The target was a Cupin 2 conserved barrel domain-containing protein from Chlamydomonas.

Target sequence: MDMSSVAEGEATAYRDGRGAIYKFKLGEGVFVNMYFTKAGYRRSGDLHDCNQYDVVLQGRTRLRMLDPHTGSEVVQEYGANDFIVIPARTPHMFEFLEDNYLLEWWDDTFKAWYYKPYRSMIEAGLPLADTEGRDLSLLARPAA

Starting nanobody, numbered sequentially along the chain: EVQLVESGGGLVQAGGSLRLSCVASGIDISDDFMAWYRQPPGNERDWVATIYDDLTDYADSVKGRFTVSRDNAKNTLYLQMNSLEPEDTATYYCWDLDAGIWGQGTLVTVSS

Computed backbone of the complex, before any changes:
Amino acid sequence: MDMSSVAEGEATAYRDGRGAIYKFKLGEGVFVNMYFTKAGYRRSGDLHDCNQYDVVLQGRTRLRMLDPHTGSEVVQEYGANDFIVIPARTPHMFEFLEDNYLLEWWDDTFKAWYYKPYRSMIEAGLPLADTEGRDLSLLARPAA
Amino acid sequence: EVQLVESGGGLVQAGGSLRLSCVASGIDISDDFMAWYRQPPGNERDWVATIYDDLTDYADSVKGRFTVSRDNAKNTLYLQMNSLEPEDTATYYCWDLDAGIWGQGTLVTVSS
């Protein structure tokens, strides 16, 4: 599918070394994204003031979510046809275990914030092996 | 030493207001998820409010009455409590979620 040829106002595509993001405006206030991400890369590292929904179309991903009420990190793996709900105000980060296609939308027009502990790992290109089996919520704790 | 110190608690009549402060030392809280919790007498600790940057969230029981804010220059978190009710009586705790540390608490008593 060549998303770069979609008519004005219906889709745009952004590409980088991780893959591609295809953004669709389906109507007033109705937006859907599709992400292609190569194995070994991360996306997101943010939170939103509304709920986010994702469907894994192909591949496997590990999703990290920080519970803003307990400070605990929940880590789950998802594969093709899995449906994901990321609640409002929940820091989250995808780690892609396989080449992955992810469909994503939100339940409202939203503002997003980068969650610096997660976002800095994405920007630094930290290998997935460095976070495998680790609880990242513990990395920011001060020494007593 | 890393610590959070709450202040501003006290005795207030129903309908009144208080402003709680939480001063952090030994850490910079500017980029941290910060929260207020409260523990009513004889009960478990309940979540009250959370702030990250300018994003806030509140428990249903306090929405519209309480406002969380912070002053990064003073390394301080605030909780403005208006229209206080006897059910708001509790020890209020400041929590740095990212650092995993709690303050010692400040007592708020709301009399009818």

All structures and effects described here came from comparing computed models, and none was measured.

The first mutant, with tyrosine in place of Leu97 and glutamate in place of Ala99 in CDR3, ranked far lower than the starting design. Leu97 had packed against the target's Leu66, Pro68 and Gly71, and Ala99 against its Pro142. The mutant could not be docked reliably. A hydroxyl and a charge may have suited these largely nonpolar surfaces poorly.

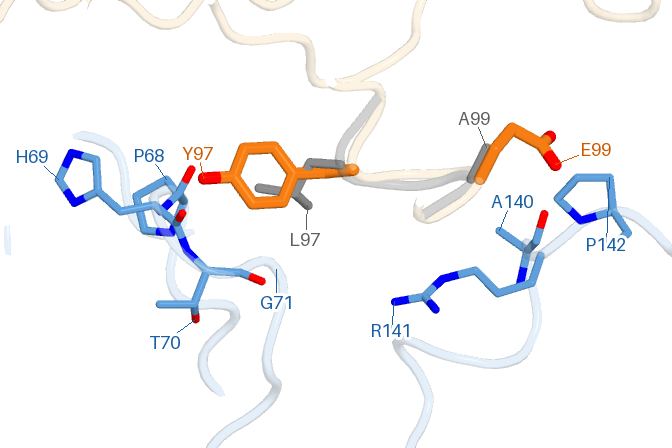
Tyr97 and Glu99 overlaid on the starting pose near target Pro68, Gly71 and Pro142, with old side chains gray, new ones orange and target residues blue. Throughout, dashed lines are the polar contacts of just the one model drawn; a bond that most other predictions lack is treated as absent in the text.

Lysine in place of Phe33 in CDR1 was predicted to impair binding severely. The ring had rested on the target's Leu47, Pro68, Pro91 and Tyr115, and no dependable pose emerged without it. This hydrophobic patch probably could not accommodate a charge.

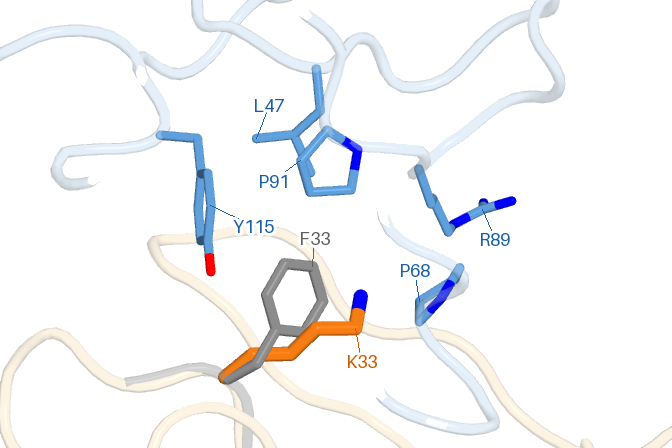
Lys33 overlaid on the starting pose near target Leu47, Pro68, Pro91 and Tyr115.

Asparagine in place of Asp54 and isoleucine in place of Leu55, both in CDR2, also ranked much lower. Asp54 had formed a salt bridge with the target's Lys111 and a hydrogen bond with Trp113, while Leu55 lay against Leu47, Arg89 and Trp113. The new pose was uncertain, and the lost charge could not be separated from the altered branching.

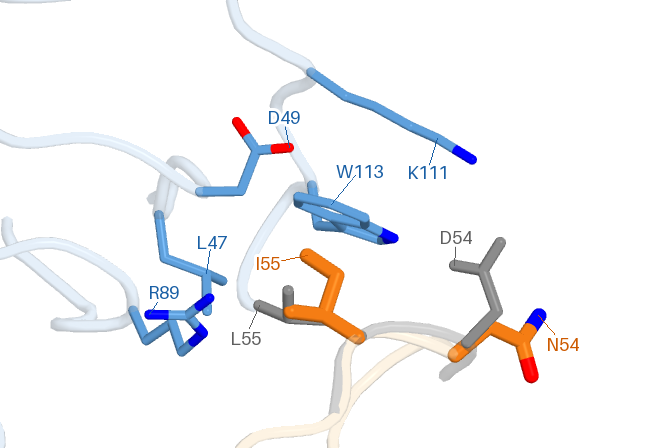
Asn54 and Ile55 overlaid on the starting pose near target Leu47, Arg89, Lys111 and Trp113.

Histidine in place of Thr50 in CDR2, with glutamate in place of Asp54, was predicted to impair binding. Thr50 had only grazed the target's Pro68 and His69. A ring may have crowded that spot, or the longer acid may have met Lys111 and Trp113 less well, but no trustworthy pose was available to decide.

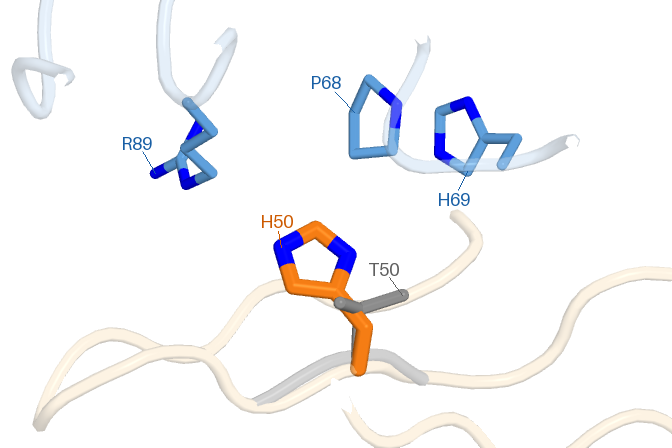
His50 overlaid on the starting pose near target Pro68, His69 and Arg89.

Glutamine in place of Thr56 in CDR2 and phenylalanine in place of Leu97 were together predicted to improve binding, and this mutant became the current lead. Gln56 kept the backbone hydrogen bond to the target's Arg89. Phe97 packed on Leu66 and Gly71 but no longer on Pro68.

The pose also shifted. Binder Phe33 traded the target's Leu47 and Pro68 for Leu66. In the framework, Tyr37 moved its hydrogen bond from the backbone of target His69 to that of Pro68, and Trp47 gained packing on Pro68. The larger ring at 97 may have reseated the binder, though neither edit was tested alone.

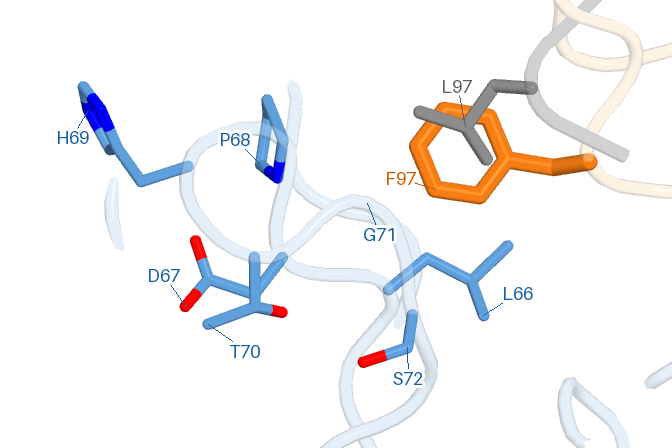
Phe97 in place of Leu97, beside the target stretch from Leu66 to Ser72.

With lysine in place of Gly100 in CDR3, the next mutant ranked higher and took over as the current lead, carrying Gln56 and Phe97 forward. Gly100 had just brushed the target's Leu139 and Ala140. Lys100 made no lasting contact, and binder Thr50 lost packing on target Pro68, so the contacts did not explain the gain.

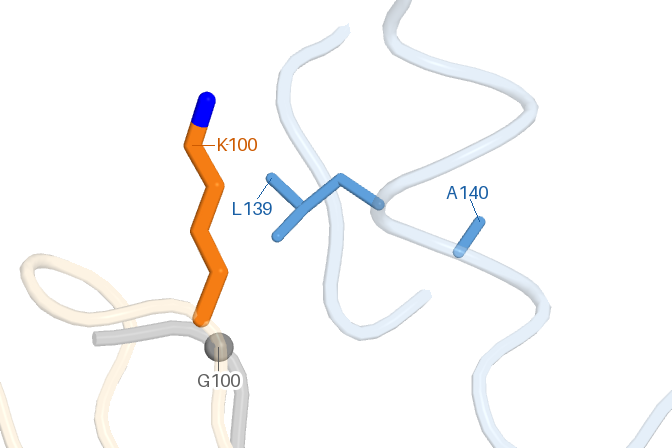
Lys100 in place of Gly100, near target Leu139 and Ala140.

Tyrosine in place of Asp54 and phenylalanine in place of Lys100 ranked far below the current lead. In the lead, Asp54 still hydrogen-bonded to the target's Trp113, though without its earlier salt bridge, and Lys100 had no regular partner. The mutant had no reliable placement, and either bulky ring might have been responsible.

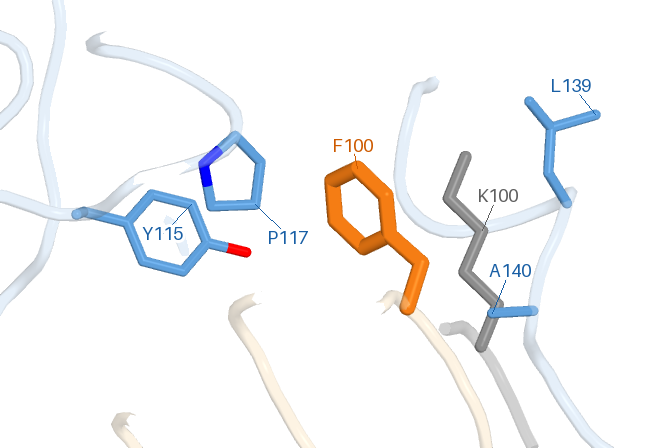
Phe100 in place of Lys100, near target Tyr115, Pro117, Leu139 and Ala140.

Leucine in place of Phe33, combined with asparagine in place of Leu55, was predicted to impair binding greatly. Phe33 had covered the target's Leu66, Pro91 and Tyr115, and Leu55 its Leu47, Arg89 and Trp113. No convincing complex formed in the model, plausibly because one edit shrank a hydrophobic contact and the other made one polar.

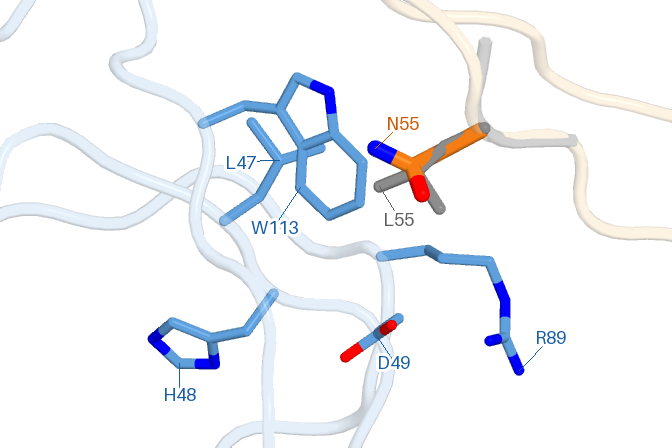
Asn55 overlaid on the lead's pose near target Leu47, Arg89 and Trp113.

Asparagine in place of Leu55, now with tyrosine in place of Phe97, again ranked far lower. The pose was too uncertain to show what became of their contacts. An amide against the target's Leu47 and Trp113, or a hydroxyl near Leu66 and Gly71, could each have lost water without finding a hydrogen-bond partner.

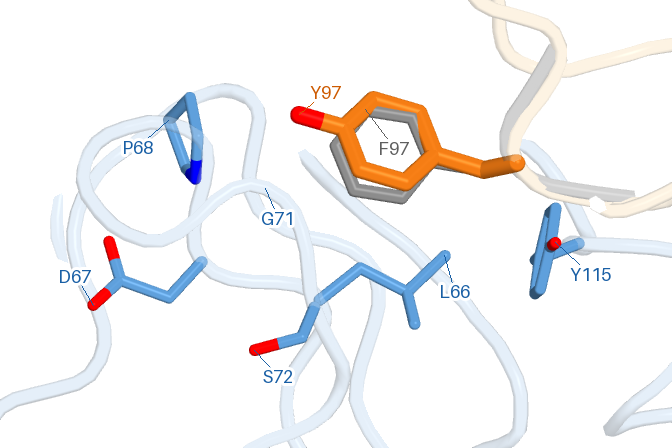
Tyr97 overlaid on the lead's pose near target Leu66, Pro68 and Gly71.

Alanine in place of Asp57 in CDR2 and glutamate in place of Asp98 in CDR3 brought a steep drop in rank. Asp57 had packed and formed a salt bridge with the target's Arg89, and Asp98 had packed and hydrogen-bonded with Tyr115. The mutant's pose was unresolved. Alanine could not make the charge pair, and glutamate may have overreached the hydrogen bond.

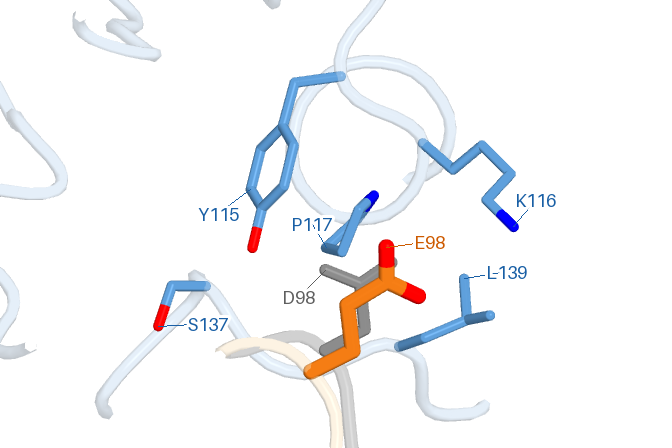
Glu98 in place of Asp98, near target Tyr115, Lys116 and Pro117.

Tryptophan in place of Tyr52 in CDR2, with leucine in place of Lys100, was predicted to impair binding sharply. Tyr52 had packed on the target's Leu47, Trp113 and Tyr115 and hydrogen-bonded to the backbone of Tyr114 and Lys116. Trp52 kept only the Trp113 contact, while Leu100 reached Leu139 and Ala140.

Binder Asp31 lost its hold on target Lys116, and Trp47 left Pro68. New salt bridges from binder Asp32 to Lys116 and Asp54 to Lys111 did not compensate, nor did Phe33 returning to Pro68. Losing the tyrosine's network seemed the likelier cause, though the edits came together.

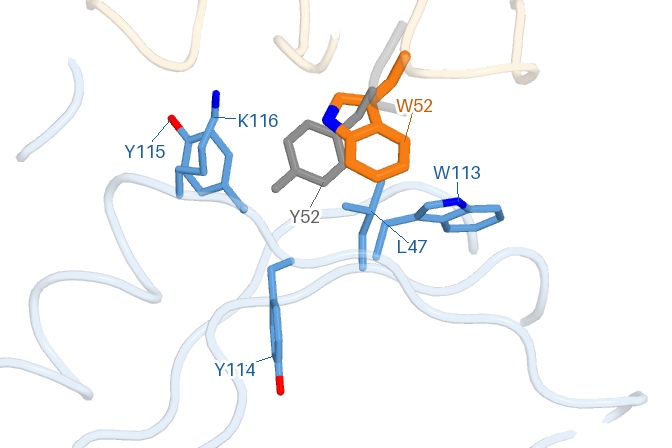
Trp52 in place of Tyr52, near target Leu47 and Trp113 through Lys116.

Threonine in place of Asp28 in CDR1 left the ranking essentially unchanged and was not kept. Asp28 had no stable target contact. Thr28 made a backbone hydrogen bond to the target's Arg141, and binder Phe97 made one to Ser137, but these apparently peripheral additions brought no predicted benefit.

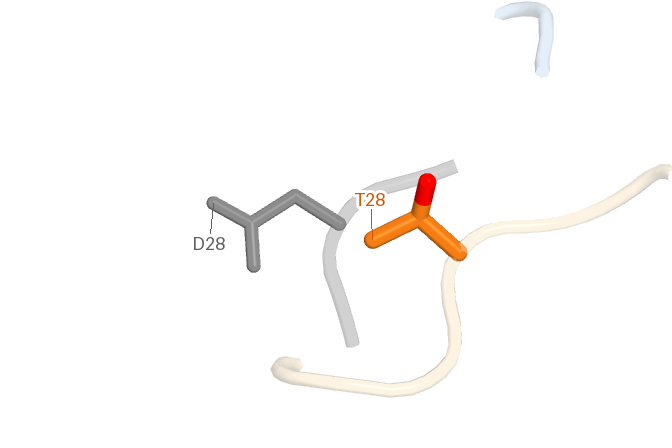
Thr28 in place of Asp28, with no target residue close enough to be drawn.

Tryptophan in place of Phe33 and phenylalanine in place of Asp53 in CDR2 ranked much lower. Trp33 retained the old contacts and added the target's Pro68 and Gly71. Phe53 still packed on Trp113 but lacked the aspartate's hydrogen bond to it.

Binder Tyr37 switched back to the backbone of target His69, Trp47 left Pro68, and Trp95 lost its hydrogen bond to the Gly71 backbone, while Lys100 touched Ala140. The extra bulk may have displaced neighbouring contacts, or the missing bond at 53 may have mattered more.

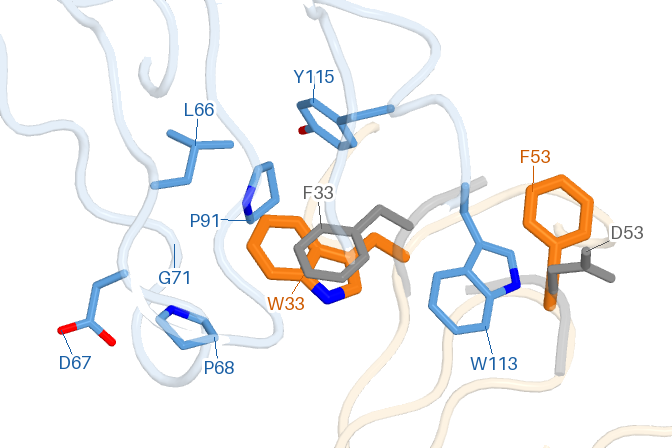
Trp33 and Phe53 near target Leu66, Pro68, Gly71, Pro91, Trp113 and Tyr115.

Proline in place of Tyr52 was predicted to impair binding heavily, and the model found no settled pose. Proline could supply neither the aromatic packing on the target's Leu47, Trp113 and Tyr115 nor the hydrogen bonds to its backbone, and it may also have distorted CDR2.

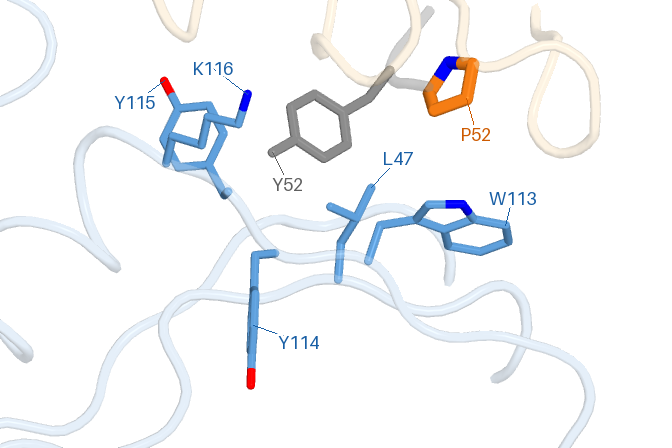
Pro52 overlaid on the lead's pose near target Leu47 and Trp113 through Lys116.

Isoleucine in place of Asp54 ranked about level with the current lead, which stayed in place. Packing on the target's Trp113 replaced the hydrogen bond, and binder Phe97 gained contact with Ser72. The acid thus appeared dispensable in this lead, so the earlier losses involving position 54 may have come from the accompanying edits or the particular replacements.

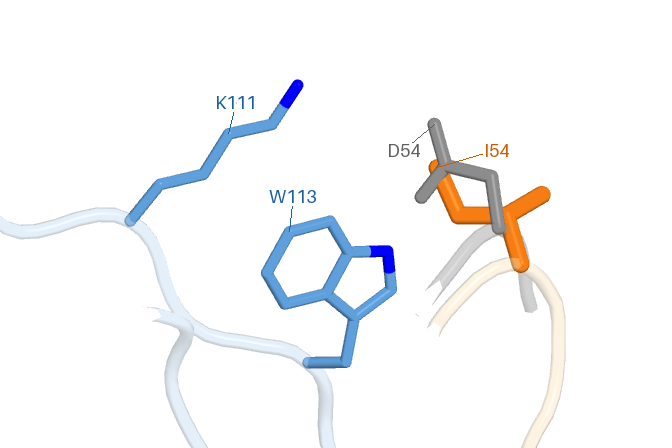
Ile54 in place of Asp54, near target Lys111 and Trp113.

The best design overall had glutamine in place of Thr56, phenylalanine in place of Leu97 and lysine in place of Gly100. It ranked far higher than the start, with a moderately confident predicted interface.

Final sequence: EVQLVESGGGLVQAGGSLRLSCVASGIDISDDFMAWYRQPPGNERDWVATIYDDLQDYADSVKGRFTVSRDNAKNTLYLQMNSLEPEDTATYYCWDFDAKIWGQGTLVTVSS

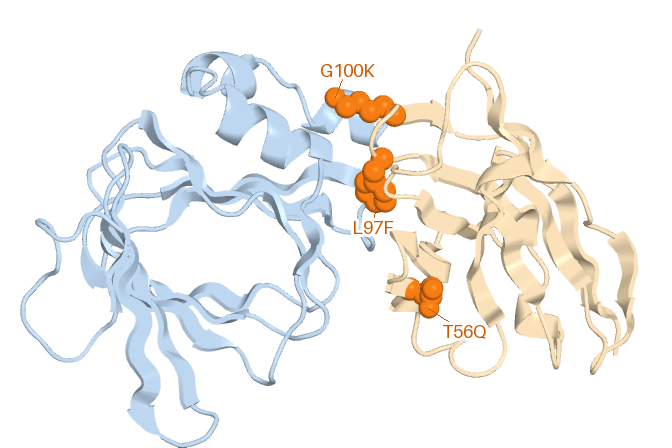
The final complex, with the target pale blue, the binder pale orange and the changed side chains as orange spheres.

The predictions favored a binder with Phe33 on the target's Leu66, Pro91 and Tyr115, and Tyr52 both packing and hydrogen-bonding along Trp113 to Lys116. These had the clearest support, since a single edit at either caused a large drop. Mutants with paired edits suggested keeping leucine at 55 against Leu47 and Trp113, and phenylalanine at 97 against Leu66 and Gly71.

Around this core, the models placed binder Asp31 on target Lys116, Asp53 on Trp113, Asp57 on Arg89 and Asp98 on Tyr115. Binder Tyr37, Trp47 and Trp95 held the target's Pro68 to Gly71 segment. Lysine was favored at binder position 100 for unclear reasons, while 28 tolerated threonine and 54 isoleucine.

The predictions argued against a charge at 33 and proline at 52. Less certainly, they disfavored polar groups at 55 or 97 and tryptophan at 33 or 52. Added contacts alone did not reliably raise the rank.